The target is a bacterial YdhG-like domain-containing protein.

Target sequence: MTNRNPDVDAWFATYENPQKDLVQAVRNVMLAADSRLGEVIKWKAPTFVYKGNVASFFPRATRHVTLMFHTGASLPDPQGIFSGEGETGRSVQIADRADLDAKSEALQGLVRAWIAARDGSN

Starting antibody Fv, numbered sequentially along each chain: VH: QVQLQESGPGLVKPSQTLSLTCSFSGFSLNRRGNGVGWIRQPSGKGLEWLAHINHDGSTYYNPSLKSRLTISKDTSKNQVSLKITSVTAADTAVYFCAHIFSKNGLIAYWGQGTLVTVSS VL: DIQMTQSTSSLSASVGDRVTITCRASQSIRTLLNWYQQKPGKAVKLLIYYDVVPQSGVPSRFSGSGSGTDYTLTISSLQQEDFATYFCQQGYNYRITFGQGTKLEIK

Structure prediction before any mutation:
């Protein structure tokens, strides 16, 4: 555990959702993308951070695990896993473990693109 | 699955206008950040960006060719068109349509290309 | 506009070799550098974007590195299917430019 935060572990300990195990699996995929990616609790949900807020879980979703990329419109999505039509935000929905496996490379690509852009800017 | 298909005349005479159409599927040009554009490649040579048009209708042109280029979209048909006026033999190339993430210039998906020959 | 230079136009190598292809920008592009692969008669394929992020399905032997103005594509162990022309590209400030291409020929 190099980039895990105990506050997020505590949040999961009280989290009640049929998708809880899948949310944990998505968390692990995201954190594995780069050891510099961090996590905190913001807006009462696990939120990934690196020189800004990368994405937050939408914890009330019960049919899919939903990640909200707050400024996802600014990220390239060459694998096409984003949904949403807003000016700034994008989301990724993950239905099950097979869907996570299919989207894991793309999720990690979004994290790495965020980090590259932030490091390139400053 | 994203697909882009170029359609063009094959052969054009010098001084005429070259018209190209890109038909695409698997994404919406209405979505913020999406763009569609054109790149060409003369035989045995490198790639040259020509123009692209964004979801909001903003257009961007290669400055060296801007006076001869017009790009437009028909979002209801999922089509983007390019016109190049006053063509010469130097415009002979393979023309590619491409999806472009406009803000960062990433060209994620390319069509197979269509050859246009300018010959008298 | 930002000019992209690939100083090597053609490169020959054997299967199993480590190959490097270089690209230089006329000014800093802050790692917003993309690599493309083009095989004869095939559509151009995005290989690596933002210098270091491989596109889905790209073999792990392909990697990018660099910063500022100097960028490198590396193929760690060349395979028969890697015969192609490789282009670097930037799109900073809505203006897209490509390097001239490096044709990789397999002995």
């Amino acid at each position: 555990m190099t980039n895990r935060n105990p506050d997020v572990d505590a949040w999961f300990a009280t989290y009640e959702n049929p998708q809880k195990d899948l949310v944990q699996a998505v968390r692990n995929v995201m954190l594995a993308a780069d050891s510099r990616l961090g996590e905190v609790i913001k807006w009462k949900a696990p939120t990934f951070v690196y020189k800004g807020n990368v994405a937050s879980f939408f914890p009330r979703a019960t049919r899919h695990v939903t990640l909200m990329f707050h400024t996802g419109a600014s990220l390239p999505d060459p694998q096409g896993i984003f949904s949403g039509e807003g000016e700034t935000g994008r989301s990724v929905q993950i239905a099950d473990r097979a869907d996570l496996d299919a989207k894991s490379e793309a999720l990690q690509g979004l994290v790495r693109a965020w980090i590259a852009a932030r490091d390139g800017s400053n | 699955q994203v697909q882009l298909q170029e359609s063009g005349p094959g052969l054009v005479k010098p001084s005429q206008t070259l018209s190209l159409t890109c038909s695409f599927s698997g994404f919406s040009l209405n979505r913020r950040g999406n763009g569609v554009g054109w790149i060409r490649q003369p035989s045995g040579k490198g790639l040259e960006w020509l123009a692209h048009i964004n979801h909001d209708g903003s257009t961007y042109y290669n400055p060296s060719l801007k006076s001869r280029l017009t790009i437009s979209k028909d979002t209801s048909k999922n089509q983007v068109s390019l016109k190049i006026t006053s063509v010469t033999a130097a415009d002979t190339a393979v023309y590619f349509c491409a999806h472009i993430f406009s803000k960062n210039g990433l060209i994620a998906y390319w069509g197979q290309g269509t050859l246009v020959t300018v010959s008298s | 506009d930002i000019q992209m230079t690939q100083s090597t136009s053609s490169l020959s190598a054997s299967v199993g070799d480590r190959v490097t292809i270089t690209c230089r920008a006329s000014q800093s592009i802050r790692t917003l550098l993309n690599w493309y692969q083009q095989k004869p008669g095939k559509a151009v394929k995005l290989l690596i974007y933002y210098d270091v992020v491989p596109q889905s399905g790209v073999p792990s032997r392909f990697s990018g590195s660099g910063s500022g103005t100097d960028y490198t594509l590396t193929i760690s162990s060349l395979q028969q299917e890697d015969f192609a022309t490789y282009f670097c590209q930037q799109g900073y400030n809505y203006r897209i430019t490509f390097g001239q291409g490096t044709k990789l020929e397999i002995k």

All structures and rankings here are computed predictions about the interface, with no experiment behind them.

## Candidate 1

Heavy Tyr109 rests on target Pro78 and hydrogen-bonds to its backbone, while light Val53 touches target Gly109 and Arg112. What happens with leucine in place of heavy Tyr109 and aspartate in place of light Val53?

The candidate ranks far worse than the starting design, which remains the parent sequence. No reliable binding pose emerges. Losing the tyrosine's bond or putting charge against the target helix could be responsible, but the swaps cannot be separated.

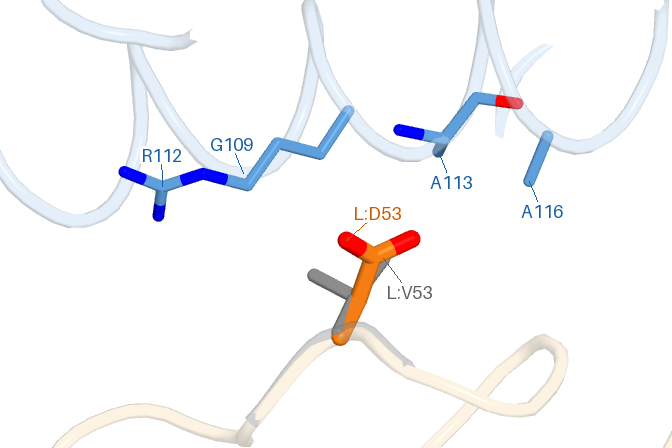
Aspartate (orange) in place of light Val53 (gray), overlaid on the parent's pose, with target Gly109, Arg112, Ala113 and Ala116 (blue). Each close-up shows one of several predicted models, with close polar atoms joined by dashes; some don't hold up in repeat predictions, and the text doesn't count them.

## Candidate 2

Heavy Arg32, in CDR-H1, lies against target Glu87 and bonds to that residue's backbone, while its own backbone bonds to target Arg90. How does serine in place of heavy Arg32 fare?

It ranks far better and becomes the parent sequence. Serine keeps the Arg90 bond, hydrogen-bonds to Glu87 and adds a backbone-to-backbone bond with target Glu85. Heavy Lys103 also gains a bond to Glu87's backbone. A small polar residue probably lets this target loop settle closer.

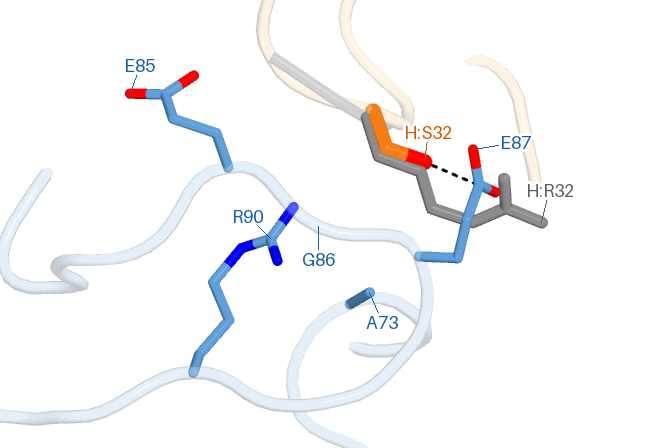
Serine in place of heavy Arg32, with target Glu85, Glu87 and Arg90.

## Candidate 3

Heavy Ala108 touches target Pro78, and light Tyr49, a framework residue, contacts target Pro76 and Pro78. What follows from aspartate in place of heavy Ala108 and valine in place of light Tyr49?

This pair ranks far worse, yields no dependable pose and is dropped. The prolines may suit an aromatic ring and tolerate nearby charge poorly, though either swap alone could explain the result.

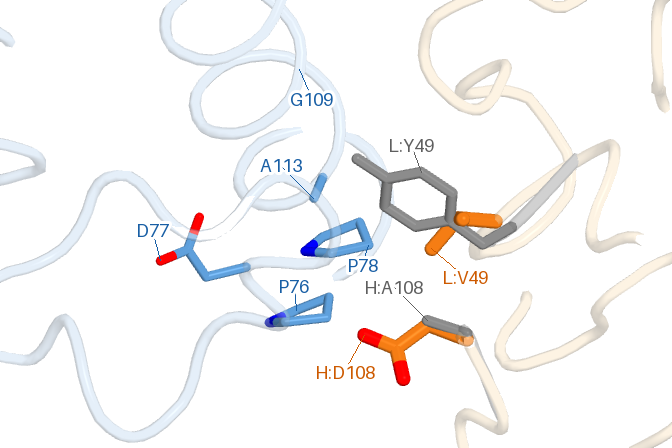
Valine in place of light Tyr49 and aspartate in place of heavy Ala108, overlaid on the parent's pose, with target Pro76, Asp77 and Pro78.

## Candidate 4

Heavy Lys103 bonds to the backbone of target Glu87, and light Gln55 leans on target Pro78. What about glycine in place of heavy Lys103 with asparagine in place of light Gln55?

The parent sequence stays, as the pair ranks far worse. Asparagine bonds to target Gln79, but glycine makes no lasting contact. Heavy Arg31 loses target Phe82, and heavy Ser32 loses its bond to target Glu85. Glycine may loosen CDR-H3, although its share is not isolated.

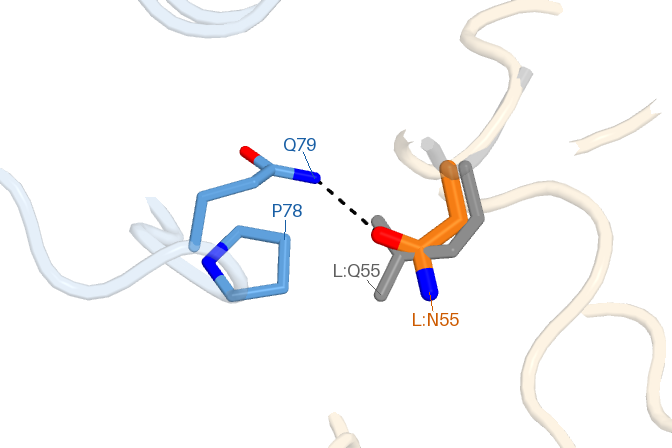
Asparagine in place of light Gln55, with target Pro78 and Gln79.

## Candidate 5

Heavy Leu106 touches target Pro76 and Pro78, while light Leu32 has no consistent partner. Where do valine in place of heavy Leu106 and arginine in place of light Leu32 leave the design?

It ranks better, and both swaps join the parent sequence. Valine touches only Pro76, and arginine reaches target Ala117. That added contact may help, but neither swap earns separate credit. Heavy Lys103 loses its bond to target Glu87, so that bond seems dispensable.

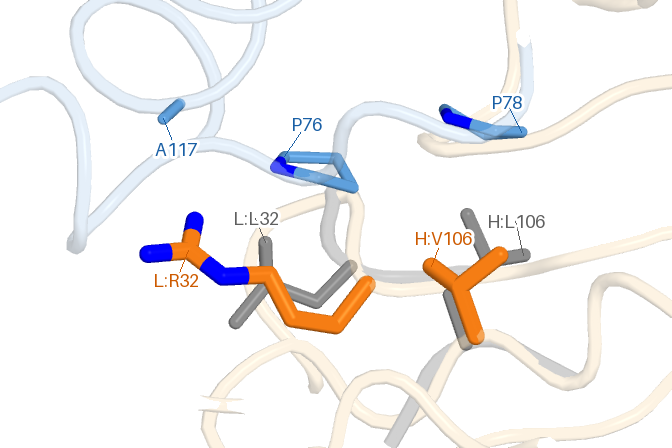
Valine in place of heavy Leu106 and arginine in place of light Leu32, with target Pro76, Pro78 and Ala117.

## Candidate 6

Light Thr31, in CDR-L1, hydrogen-bonds to the backbone of target Ala116 and touches target Gly120. What does alanine in place of light Thr31 do?

The ranking is about level, and the parent sequence keeps threonine. Alanine lacks the hydroxyl and only grazes both residues, suggesting that these contacts contribute little.

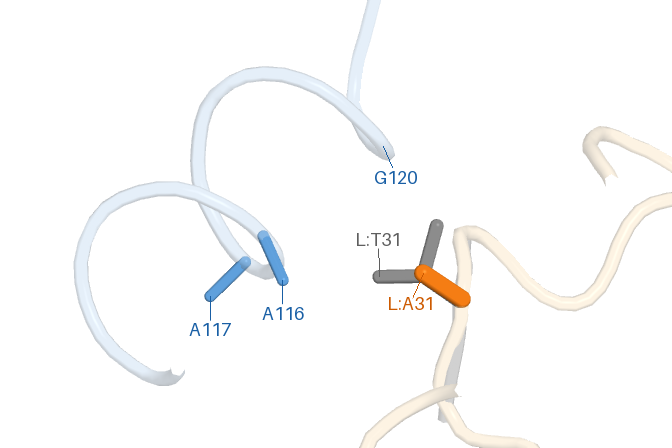
Alanine in place of light Thr31, with target Ala116, Ala117 and Gly120.

## Candidate 7

Heavy Lys103, in CDR-H3, now has no stable contact with the target. How does histidine in place of heavy Lys103 compare?

Histidine ranks far worse and is not kept. Its ring meets target Ser74, while light Arg30 loses target Ser121. These small changes do not explain the fall. Lysine's charge may suit the nearby acidic target loop even without direct contact.

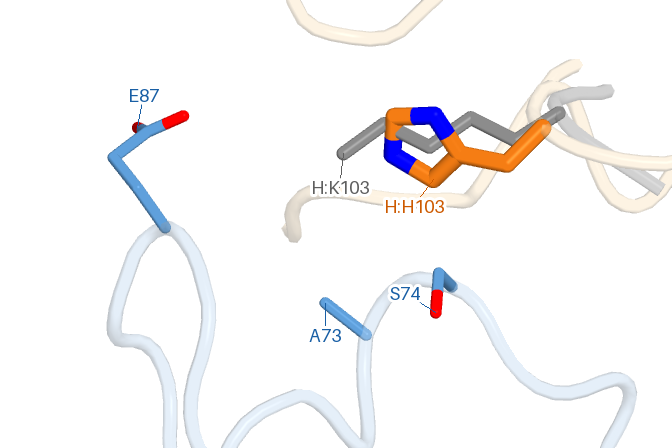
Histidine in place of heavy Lys103, with target Ala73, Ser74 and Glu87.

## Candidate 8

Heavy Ser32 sits against target Glu87, with its backbone bonded to target Arg90. What comes of leucine in place of heavy Ser32?

The result ranks far worse, so serine stays. Leucine keeps both contacts, but heavy Arg31 loses its bond to target Phe82, and light Leu46 leaves target Pro78. Since arginine also trails serine here, bulk probably disturbs the surrounding fit.

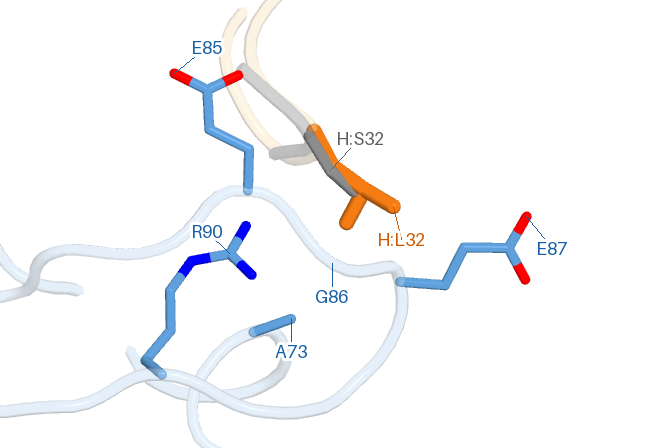
Leucine in place of heavy Ser32, with target Glu85, Glu87 and Arg90.

## Candidate 9

Heavy Asn104, in CDR-H3, bonds to the backbone of target Ser74 and touches target Pro76. What is the effect of serine in place of heavy Asn104?

The two rank about the same, leaving the parent sequence unchanged. Serine retains Pro76 but loses the Ser74 bond, and two light-chain contacts disappear. Gains elsewhere may compensate, including a salt bridge between heavy Arg31 and target Glu85.

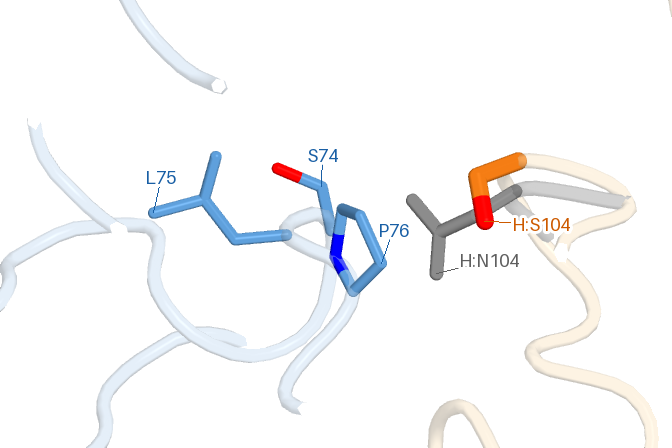
Serine in place of heavy Asn104, with target Ser74, Leu75 and Pro76.

## Candidate 10

Heavy Lys103 lacks a regular partner, while light Thr31 contacts target Ala116 and Gly120. How does histidine in place of heavy Lys103 combine with alanine in place of light Thr31?

Together they rank far worse and are discarded. Histidine meets target Ser74, alanine only brushes threonine's partners, and bonds to the backbones of target Phe82 and Pro78 vanish. Judging from the single swaps, histidine is the likely cause.

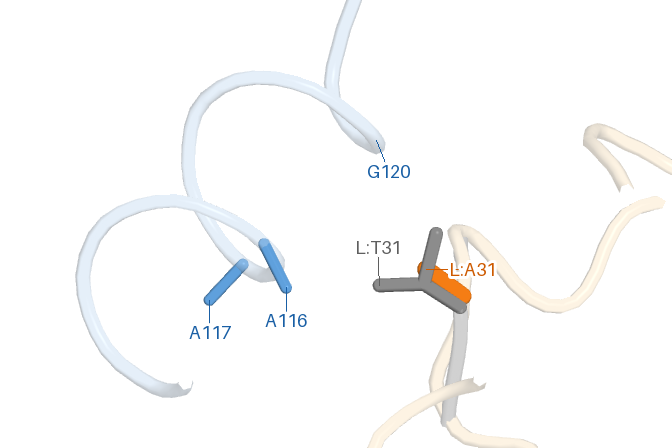
Alanine in place of light Thr31, with target Ala116, Ala117 and Gly120.

## Candidate 11

Heavy Phe101, in CDR-H3, spans target Pro76, Asp77 and Pro78. How does the design respond to glutamate in place of heavy Phe101?

It ranks far worse, and phenylalanine is retained. Glutamate touches Asp77 and Pro78 but loses Pro76, and heavy Arg31 loses its bond to target Gly84. New light-chain bonds to target Gln79 and Glu105 do not make up the difference. An acid beside Asp77 is probably a poor substitute for a ring covering the prolines.

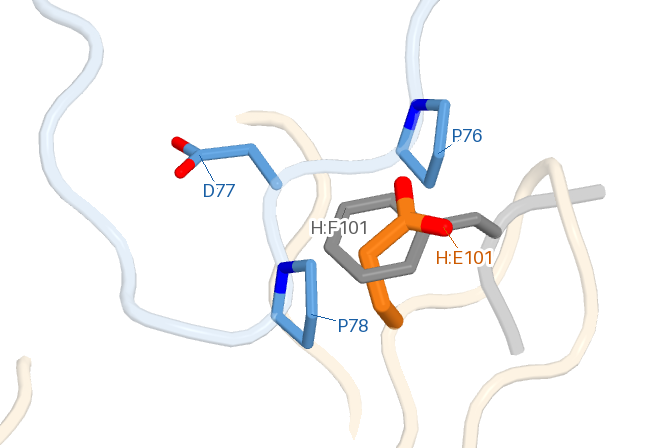
Glutamate in place of heavy Phe101, with target Pro76, Asp77 and Pro78.

## Candidate 12

Heavy Ala108, near the end of CDR-H3, rests against target Pro78. What happens with arginine in place of heavy Ala108?

Arginine ranks far worse, with no trustworthy pose, and is left out. The site probably has little room for a larger, charged side chain, which would also fit the earlier candidate carrying aspartate here.

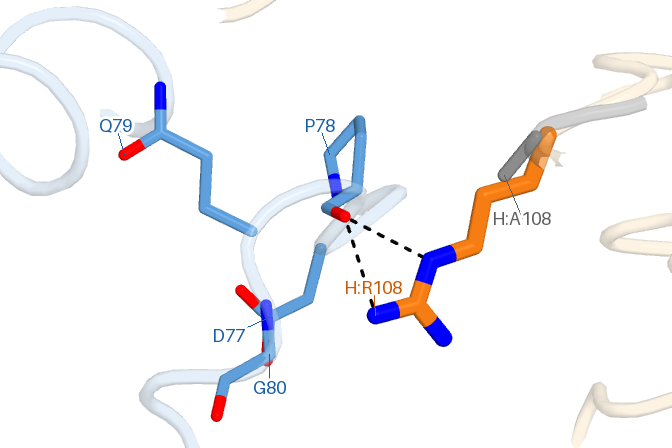
Arginine in place of heavy Ala108, overlaid on the parent's pose, with target Asp77, Pro78, Gln79 and Gly80.

## Candidate 13

Neither heavy Asn54, in CDR-H2, nor heavy Lys103 consistently touches the target. What results from leucine in place of heavy Asn54 and histidine in place of heavy Lys103?

The combination ranks far worse, so neither carries forward. Leucine finds no steady partner, while histidine touches target Ser74 and bonds to the backbone of target Ala73. Light Gln55 shifts its bond from target Pro78 to Gln79. Histidine could account for the fall alone, leaving leucine's effect unknown.

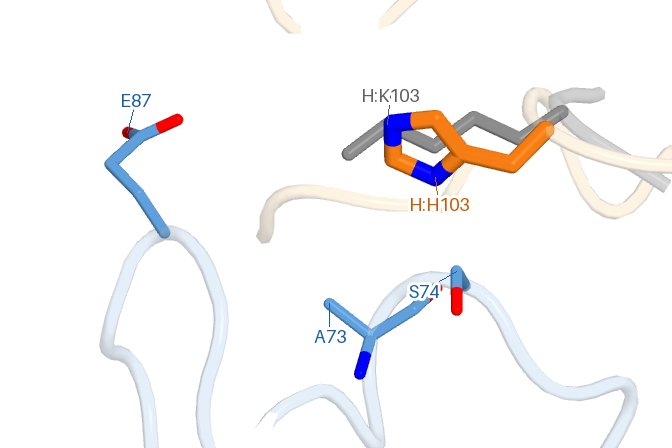
Histidine in place of heavy Lys103, with target Ala73, Ser74 and Glu87.

## Candidate 14

Light Val53, in CDR-L2, meets a target helix at Gly109, Arg112 and Ala113. Where does leucine in place of light Val53 rank?

Despite the similar chemistry, it ranks far worse, and valine stays. Leucine touches only Arg112. Heavy Val106 also loses target Pro76, and light Thr31 loses its bond to target Ala116, although CDR-H1 gains polar contacts. The longer side chain may push the antibody away from the helix.

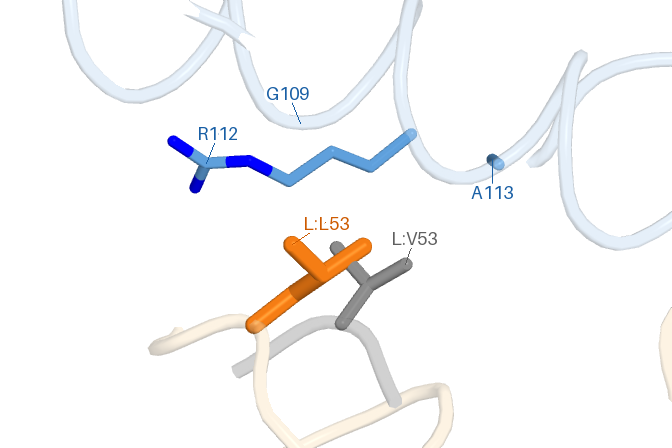
Leucine in place of light Val53, with target Gly109, Arg112 and Ala113.

## Candidate 15

Heavy Asn104 still bonds to the backbone of target Ser74 and touches target Pro76. What does tryptophan in place of heavy Asn104 bring?

This candidate ranks far worse and is set aside. Tryptophan preserves both contacts and reaches target Ala117, but light Arg32 loses that same residue, and heavy Arg31 loses its bond to target Phe82. Because serine is tolerated, crowding by the large ring is a plausible cause.

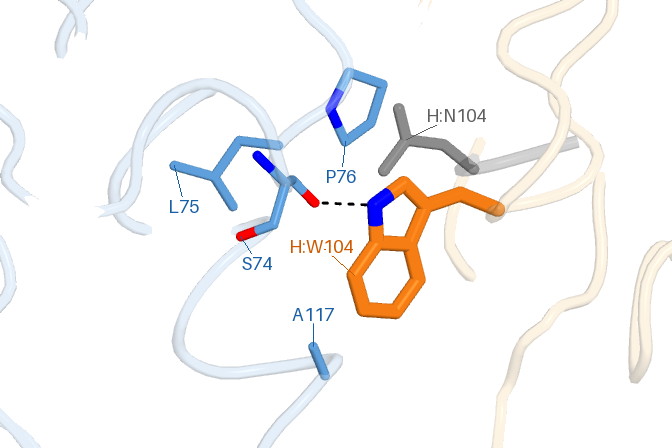
Tryptophan in place of heavy Asn104, with target Ser74, Pro76 and Ala117.

## What the predictions favor

The best design is candidate 5, which ranks far better than the start and has a confidently predicted interface. It carries serine in place of heavy Arg32, valine in place of heavy Leu106 and arginine in place of light Leu32.

Final sequence: VH: QVQLQESGPGLVKPSQTLSLTCSFSGFSLNRSGNGVGWIRQPSGKGLEWLAHINHDGSTYYNPSLKSRLTISKDTSKNQVSLKITSVTAADTAVYFCAHIFSKNGVIAYWGQGTLVTVSS VL: DIQMTQSTSSLSASVGDRVTITCRASQSIRTRLNWYQQKPGKAVKLLIYYDVVPQSGVPSRFSGSGSGTDYTLTISSLQQEDFATYFCQQGYNYRITFGQGTKLEIK

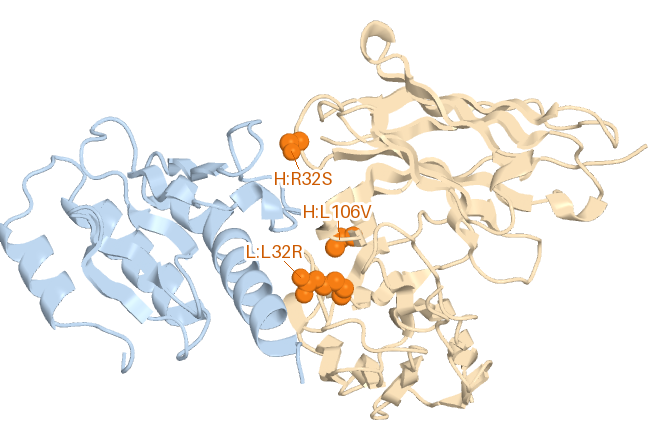
The final complex, with the target pale blue, the antibody pale orange and the side chains that differ from the start as orange spheres.

The predictions favor aromatic and compact nonpolar side chains around target Pro76 and Pro78, supplied by heavy Phe101, Val106, Ala108 and Tyr109 and light Tyr49 and Tyr50. Along the target stretch from Phe82 to Arg90, they favor a small polar residue at heavy 32, beside heavy Arg31 and its bonds to the target backbone. At the target helix, they favor valine at light 53 and accommodate arginine at light 32.

Light 31 and heavy 104 tolerate smaller residues. For predicted binding, avoid charge at heavy 101 and 108 and added bulk at heavy 32, heavy 104 and light 53. Keep lysine at heavy 103, since every candidate that replaces it ranks far worse, even when the replacement makes new contacts.